# Fitting a nanobody to the strands of a DUF1830 domain

The site on this target, a DUF1830 domain-containing protein from Pleurocapsales, poses a mixed chemical problem. Its strands carry charged side chains right beside aliphatic and aromatic ones, so a binder must cover greasy surface while finding partners for the polar groups it shields from water. The structures and binding effects described here are model predictions, not experimental findings.

Target sequence: MPLNEQVVIDQTVNNMLCYYVNSTSKTQLIQVTDDLKVYWKKIVFPQQRILFEAVPEFKLEIQNNQPENIRVTKTILCQKLKVN

Starting nanobody: QVQLVQSGGGLVQAGGSLRLSCAASVRLSSIAIMGWYRQAPGKQRELVADILSSGSTNYADSGKGRFTISRDNAKNTVYLQMNRLKPEDTAVYYCHAEFASIRIDDAWGQGTQVTVSS

This is the structural model for those sequences.
């Protein structure tokens, strides 16, 4: 059995559906990471709701809107974003 | 690549109504959230309304009570009915589709201008 198929099957079993809403009046730059790798980035407009699959240990990180000094301003454990 | 094709929009007097349409290139059942956003000149794009695959709807305060989001699964189309339009509703309106998979980028429609004259 190929290693890639086994890893995908294991990740699929461990994945959970997460929900996030940008409750602020400001556009957010967000990313999902496990501290080793950024899995994706997204621009999320005010009040925009998103659904995504993640492992409980992944983190959703919100970046500031200052282009000359981009830094993470908030981090949320994806387990806390689980639907249900 | 999912495509969202918008129709509707245009110029209307205050108090009037418009219906926006957004046709998806895939079945709506494969889309987790469809929604409408708007962007006025010099402002950030903001939610107007969205609808989950379950049929659950959500409305921004600015259009609550005046706007209705709906869908027709057979036509793969989502609608925004806008009633009692005000000049402050003037904006470019965008259809949006969000997927419940990290492997599928969300999609945006091309935008349609809505202009409400006093």
């Amino acid at each position: 059995m190929p290693l890639n198929e086994q890893v995908v099957i294991d990740q699929t079993v461990n994945n959970m559906l997460c929900y996030y809403v940008n409750s602020t009046s400001k556009t957010q730059l967000i990313q999902v990471t496990d501290d080793l790798k950024v899995y994706w980035k997204k621009i999320v407009f005010p009040q925009q709701r998103i659904l995504f699959e993640a492992v409980p240990e992944f983190k959703l990180e919100i970046q500031n809107n200052q282009p000359e000094n981009i830094r993470v301003t908030k981090t949320i454990l994806c387990q806390k974003l689980k639907v249900n | 690549q999912v495509q969202l094709v918008q129709s509707g929009g245009g110029l209307v007097q205050a108090g009037g109504s418009l219906r926006l349409s957004c046709a998806a290139s895939v079945r709506l059942s494969s889309i987790a959230i469809m929604g409408w956003y708007r962007q006025a000149p010099g402002k950030q794009r903001e939610l107007v309304a969205d609808i989950l695959s379950s049929g659950s709807t959500n409305y921004a305060d600015s259009g609550k009570g005046r706007f209705t989001i709906s869908r027709d699964n057979a036509k793969n189309t989502v609608y925004l009915q806008m009633n009692r339009l005000k000049p402050e509703d003037t904006a470019v309106y965008y259809c949006h589709a969000e997927f419940a998979s990290i492997r599928i980028d969300d999609a945006w429609g091309q935008g349609t201008q809505v202009t409400v004259s006093s």

Numbering is sequential along each chain and follows no antibody scheme. At the start, the binder's framework lies against target K26, T27 and F45 through Q48. Binder I33, D50 and N58 gather around target R49, while CDR3 reaches target W40, K42, Q48 and I50. Every mutation is in the binder, and each mutant is built from and compared with the reference, the best design so far.

## 1. D50N+L52Q

As far as binding goes, D50N+L52Q is predicted to be strongly detrimental. In the reference CDR2, D50 forms a salt bridge with target R49, which L52 only grazes. The mutant yields no reliable pose. Removing the arginine's counter-charge is a plausible cause, though the two mutations cannot be separated. The starting design remains the reference.

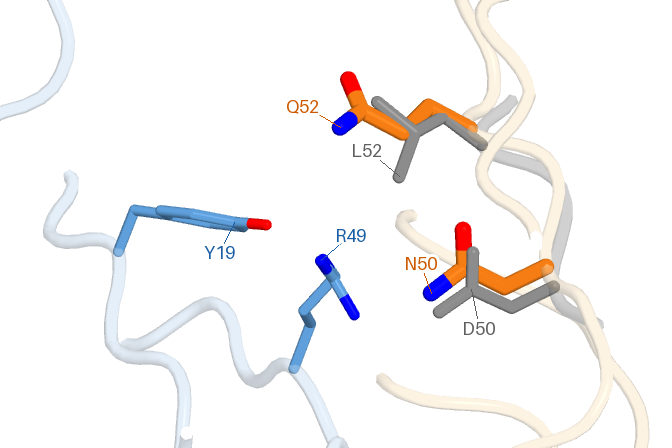
D50N+L52Q near target Y19 and R49, with old side chains in gray, new ones in orange and target residues in blue. Each close-up shows one of several predicted models, with close polar atoms joined by dashes; the description keeps to bonds found in a majority of the models.

## 2. E98N

With E98N in place, the binder is predicted to outperform the reference by a wide margin. In CDR3, E98 forms a salt bridge with target K42 and packs against target I50. N98 gives up the bridge, keeps the packing and hydrogen-bonds to the backbone of target L51. Binder A100 also gains a backbone pairing with target E53, while framework Q44 loses its packing on target K26.

The shorter, neutral amide probably lets the loop settle along the target strand, which seems worth more than the lost charge pair. This mutant becomes the reference.

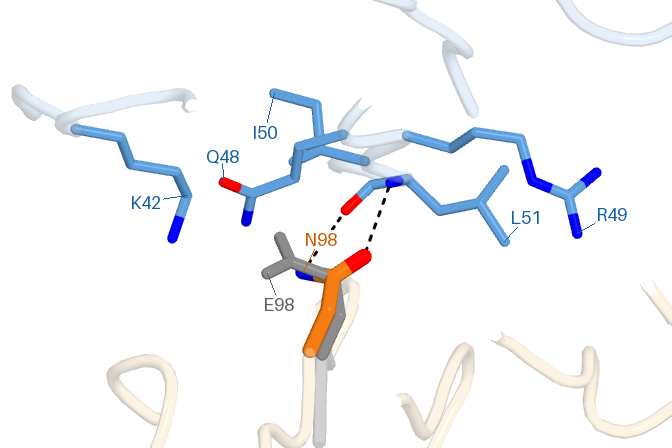
E98N beside target K42, I50 and L51.

## 3. D50P

Once D50P is made, the binder is expected to grip the target far more loosely than the reference does. D50 both packs against target R49 and pairs with its charge, whereas the proline mutant has no dependable pose. Proline removes the charge and a backbone NH, so it may disturb the binder's own strand as well. The mutation is dropped.

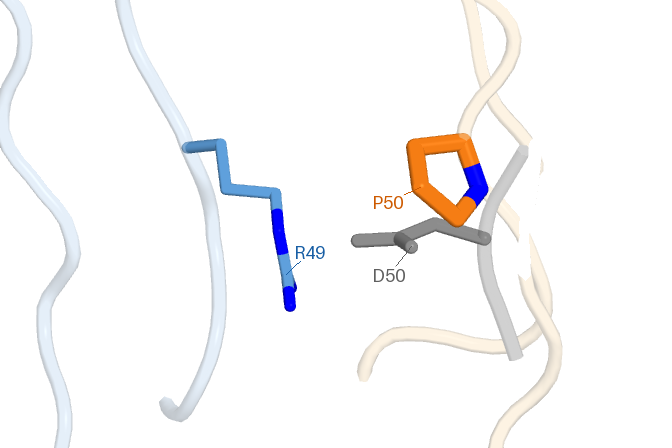
D50P beside target R49.

## 4. I33D+A100P

The I33D+A100P mutant's predicted affinity is much lower than that of the reference. I33, in CDR1, rests on target R49, I50 and L51, and A100 pairs with the backbone of target E53. The mutant cannot be placed with confidence. Aspartate puts a charge on a largely greasy patch and proline restricts backbone pairing, so either could be responsible. Neither is kept.

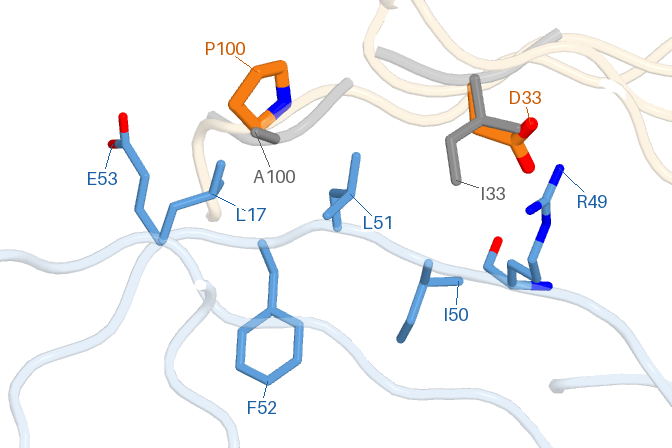
I33D+A100P near target L17 and the stretch from R49 to E53.

## 5. A100T

It seems from the model that A100T is inconsequential for binding. T100 retains the backbone pairing with target E53 and adds packing on target L17 and L51, while binder I102 picks up target I9. A small branched residue appears to fit, but extra contact brings no clear predicted gain. The reference keeps alanine.

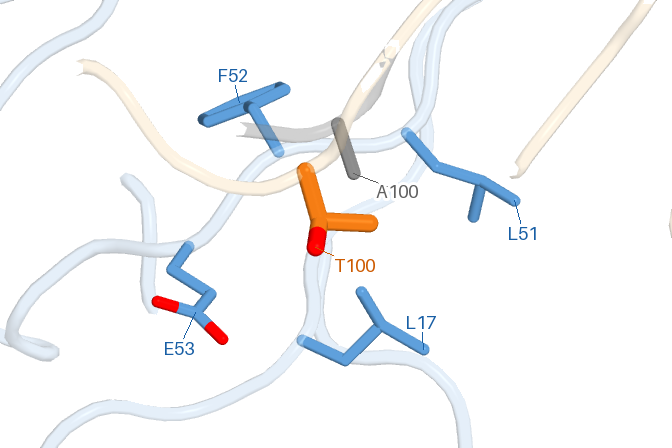
A100T beside target L17, L51 and E53.

## 6. N98E+I102P

Should the binder carry N98E+I102P, its predicted affinity will fall sharply. Glutamate recovers the salt bridge to target K42 but loses the hydrogen bond to the target L51 backbone. Proline at 102 leaves target Y39 and W40 for E53, and binder A32 loses its packing on target L51. The result agrees with the preference for asparagine in mutant 2, although proline may share the blame. Both are discarded.

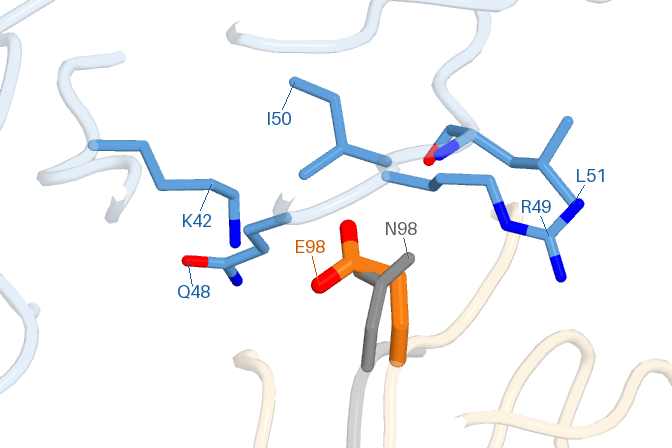
N98E beside target K42, I50 and L51.

## 7. I102M+I104A

For binding the target, I102M+I104A is predicted to be beneficial. In the reference CDR3, I102 packs on target Y39 and W40, and I104 has no lasting contact. Now M102 reaches target E53 and F58 and hydrogen-bonds through its backbone to target W40. A104 packs on that tryptophan and makes a backbone hydrogen bond to target K42. The pairing with the target E53 backbone passes from binder A100 to S101, and N98 releases target I50.

A flexible side chain at 102 and a small one at 104 may together let the loop lie closer. The pair enters the reference, with the credit shared.

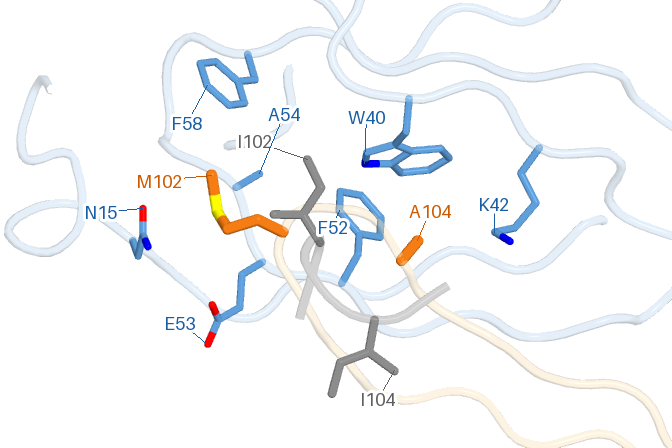
I102M+I104A among target W40, K42, E53 and F58.

## 8. M102Q+R103Y

With M102Q+R103Y in place, the binder is predicted to underperform the reference. Q102 loses methionine's contacts and only brushes target Y39 and W40. Y103 finds no stable partner, where R103 lightly touched target W40. Binder A104 also lets go of target W40 and K42, and the pairing with target E53 slips back to A100. Polar glutamine may be a poor match for target F58, but its effect is not isolated. The reference stands.

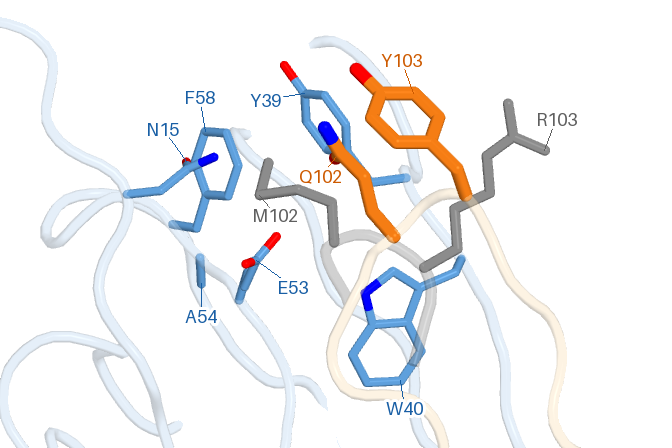
M102Q+R103Y near target Y39, W40, E53 and F58.

## 9. N58I+S101R

Once N58I+S101R is made, the modelled grip is far looser than that of the reference. Locally little changes: I58 in CDR2 still packs on target R49, and R101 keeps the backbone pairing with target E53. However, binder D50 loses its salt bridge to target R49, and binder L52 its packing there. This disruption may outweigh new contacts from binder H96 to target Q48 and binder R103 to target W40. Neither mutation is retained.

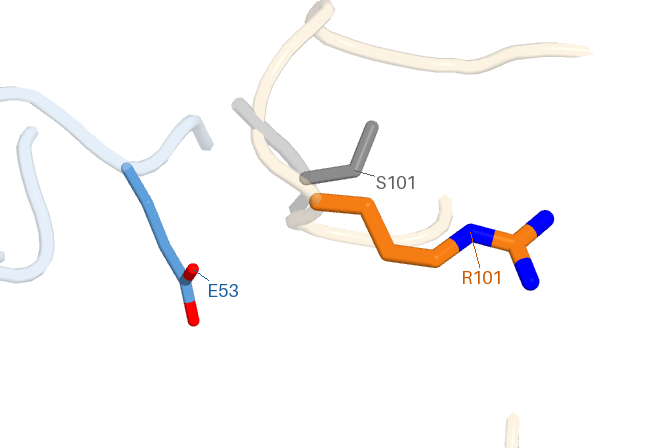
S101R beside target E53.

## 10. L52E+A104D

The L52E+A104D mutant's computed affinity is lower than that of the reference. E52 keeps leucine's packing on target R49 and adds a salt bridge. D104, however, loses alanine's hold on target W40 and K42, and binder S101 and M102 lose their backbone hydrogen bonds. Aspartate probably sits badly against the tryptophan and unsettles the loop, which could mask any value in E52. Both are set aside.

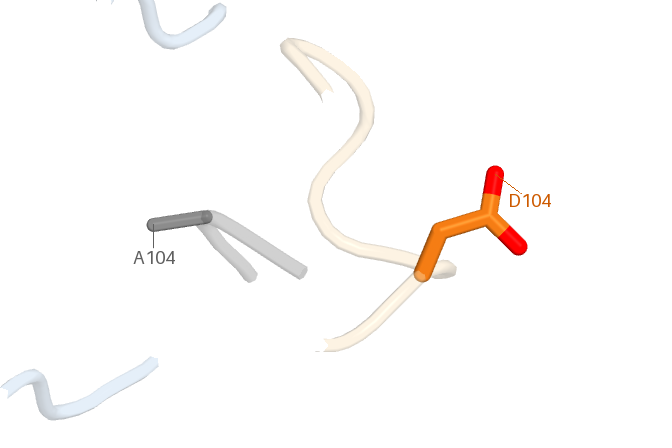
A104D, with the old binder laid onto the new pose and no target residue near enough to draw.

## 11. A100Y

It seems that A100Y, placed in the reference, is unfavorable to predicted binding. A100 packs on target L51, whereas Y100 packs on target L17 instead. Threonine touched both leucines in an earlier reference and was tolerated, so the ring may be too large to sit close to the strand. Alanine stays.

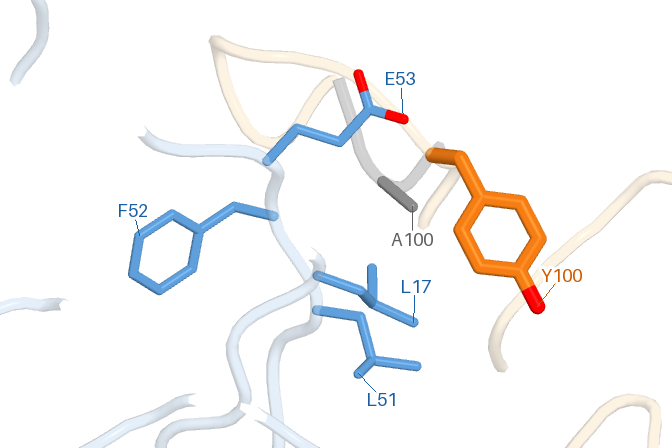
A100Y beside target L17, L51 and E53.

## 12. S56G+A100Y

Should the binder carry S56G+A100Y, its affinity is expected to fall. Position 56 in CDR2 only skims target R49 as either serine or glycine, and Y100 again trades target L51 for L17. Tyrosine alone could account for the outcome, and glycine offers no rescue. The reference is unchanged.

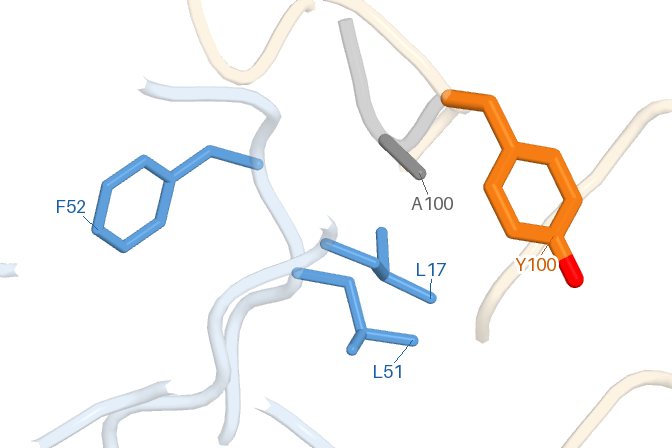
A100Y near target L17, L51 and F52.

## 13. I33L+N98D

As far as binding goes, I33L+N98D is predicted to be highly detrimental. L33 keeps target R49 but loses I50 and L51, suggesting that isoleucine's branching matters. D98 retains the hydrogen bond to the target L51 backbone and adds a salt bridge to target K42, yet binder S101 and M102 lose their backbone hydrogen bonds. Either mutation may be at fault, but again an acid at 98 accompanies weaker predicted binding. Both are rejected.

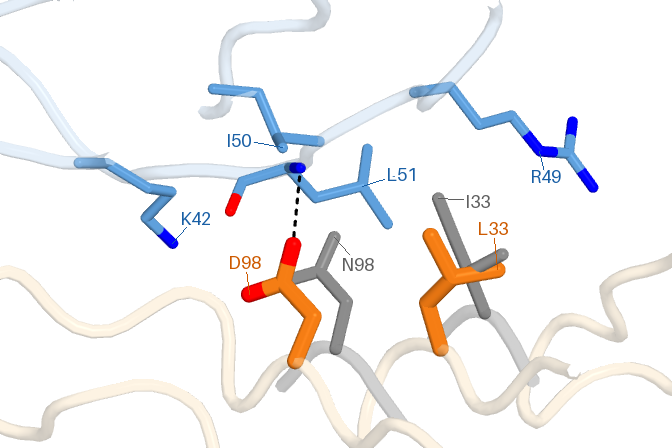
I33L+N98D among target K42, R49, I50 and L51.

## 14. S101R

With S101R in place, the binder is expected to underperform the reference. Serine and arginine both pair with the backbone of target E53, and arginine gains no salt bridge to that glutamate. The contacts do not explain the loss. It is smaller than in mutant 9, which suggests that N58I added a cost there. Serine is kept.

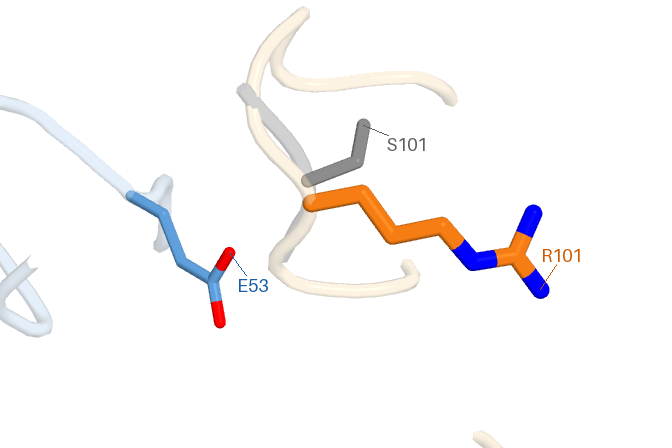
S101R next to target E53.

## 15. N58D+A100Y

Once N58D+A100Y is made, the binder is predicted to hold the target more loosely than the reference does. N58 packs on target R49, but D58 hardly reaches it despite the complementary charge. Y100 leaves target L51 for L17 and E53, pairing with the latter's backbone. Since tyrosine is already unfavorable in the model, the aspartate's own effect is uncertain. Neither goes forward.

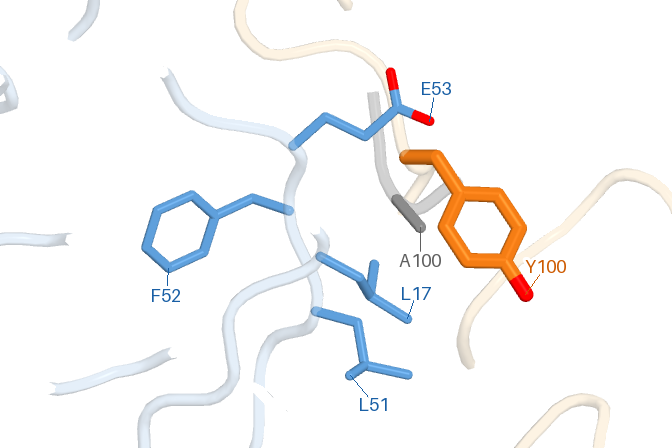
A100Y near target L17, L51 and E53.

## 16. A32V+D106N

Seemingly, the A32V+D106N mutant's modelled affinity is lower than that of the reference. In CDR1, V32 packs on target L51 as alanine does, but binder A100 loses its contact with that leucine. In CDR3, N106 reduces the salt bridge with target K42 to a glancing touch. Crowding by valine and the lost charge pair are both plausible causes. The reference stays.

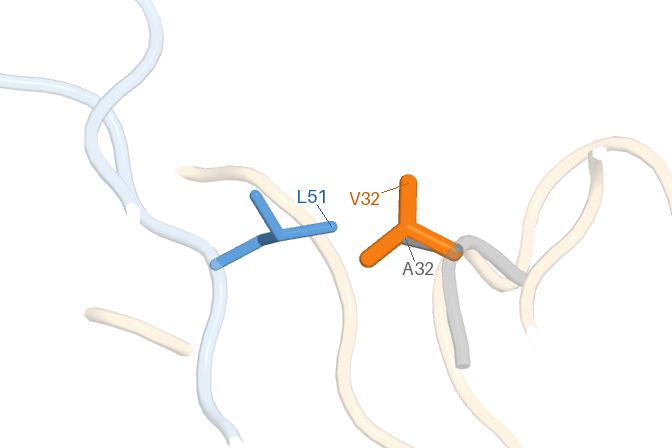
A32V beside target L51.

## 17. L52F+S56N

The model suggests that L52F+S56N is favorable to binding. L52 packs only on target R49, whereas F52 spreads across target Y19, R49 and L51. N56 makes no steady contact, where serine just grazed target R49. A broad ring suits this patch of aromatic, guanidinium and aliphatic surface, so phenylalanine is the likelier contributor, although it is not tested alone. Both join the reference.

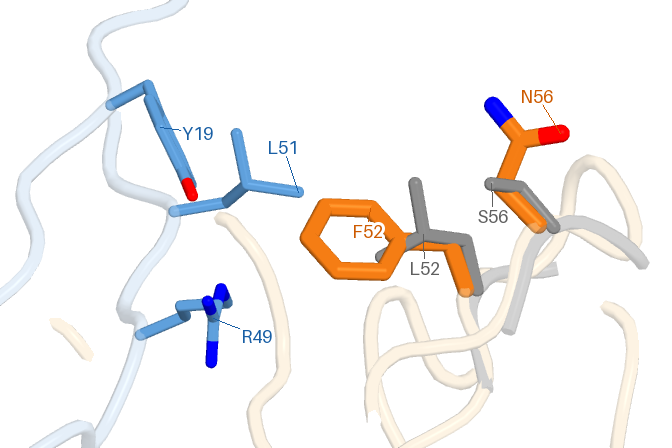
L52F+S56N near target Y19, R49 and L51.

## 18. D50L+F99L

Should the binder carry D50L+F99L, its predicted affinity will fall. L50 packs on target R49 but cannot form a salt bridge, and CDR3 position 99 remains at the fringe of target L51. Binder I33 loses its packing, while binder S29, A32 and F52 pick up target D10, V7 and E5, respectively. The pose appears to shift, perhaps because the charge anchor is gone. Neither mutation is kept.

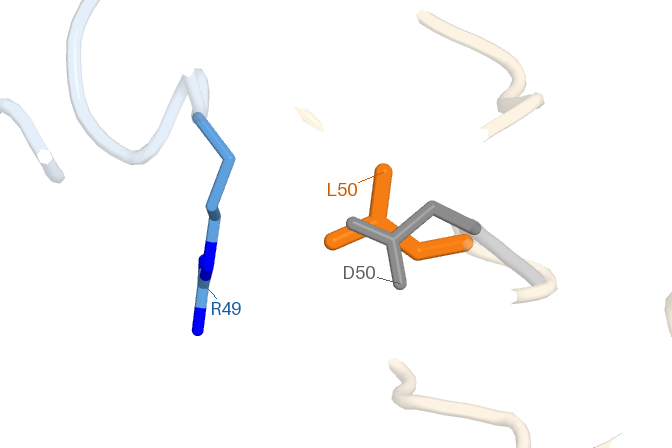
D50L beside target R49, with the old binder laid onto the new pose.

## What the predictions favor at this site

The best design is mutant 17, which carries L52F+S56N+E98N+I102M+I104A. It has a confidently modelled interface and is predicted to bind far better than the starting nanobody.

Final sequence: QVQLVQSGGGLVQAGGSLRLSCAASVRLSSIAIMGWYRQAPGKQRELVADIFSSGNTNYADSGKGRFTISRDNAKNTVYLQMNRLKPEDTAVYYCHANFASMRADDAWGQGTQVTVSS

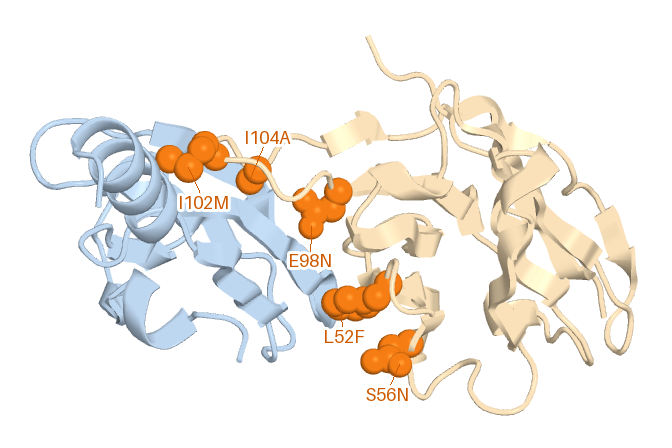
The whole final complex, with the target in pale blue, the binder in pale orange and side chains that differ from the start as orange spheres.

Around target R49 and L51, the predictions favor an aspartate at binder position 50, isoleucine at 33 and an aromatic ring at 52 that also covers target Y19. Binder N58 packs against the arginine. Framework Y37, Q44, R45, L47 and W108, which are never varied, hold the target's S25, T27, F45, Q47 and Q48.

In CDR3, they favor residues that let the loop lie close and make hydrogen bonds involving the backbone. That means a neutral asparagine at 98, small residues at 100 and 101, a flexible hydrophobic side chain at 102 for target F58, and alanine at 104 against target W40. Binder D106 supplies the counter-charge for target K42.

The predictions argue against losing the charge at 50, placing an acid at 98, or putting tyrosine at 100 or arginine at 101. Proline in the contacting segments and aspartate at 33 or 104 also fare poorly, mostly on the evidence of paired mutations. On this target, an added salt bridge is a poor guide to predicted affinity unless the surrounding packing and backbone hydrogen bonds survive.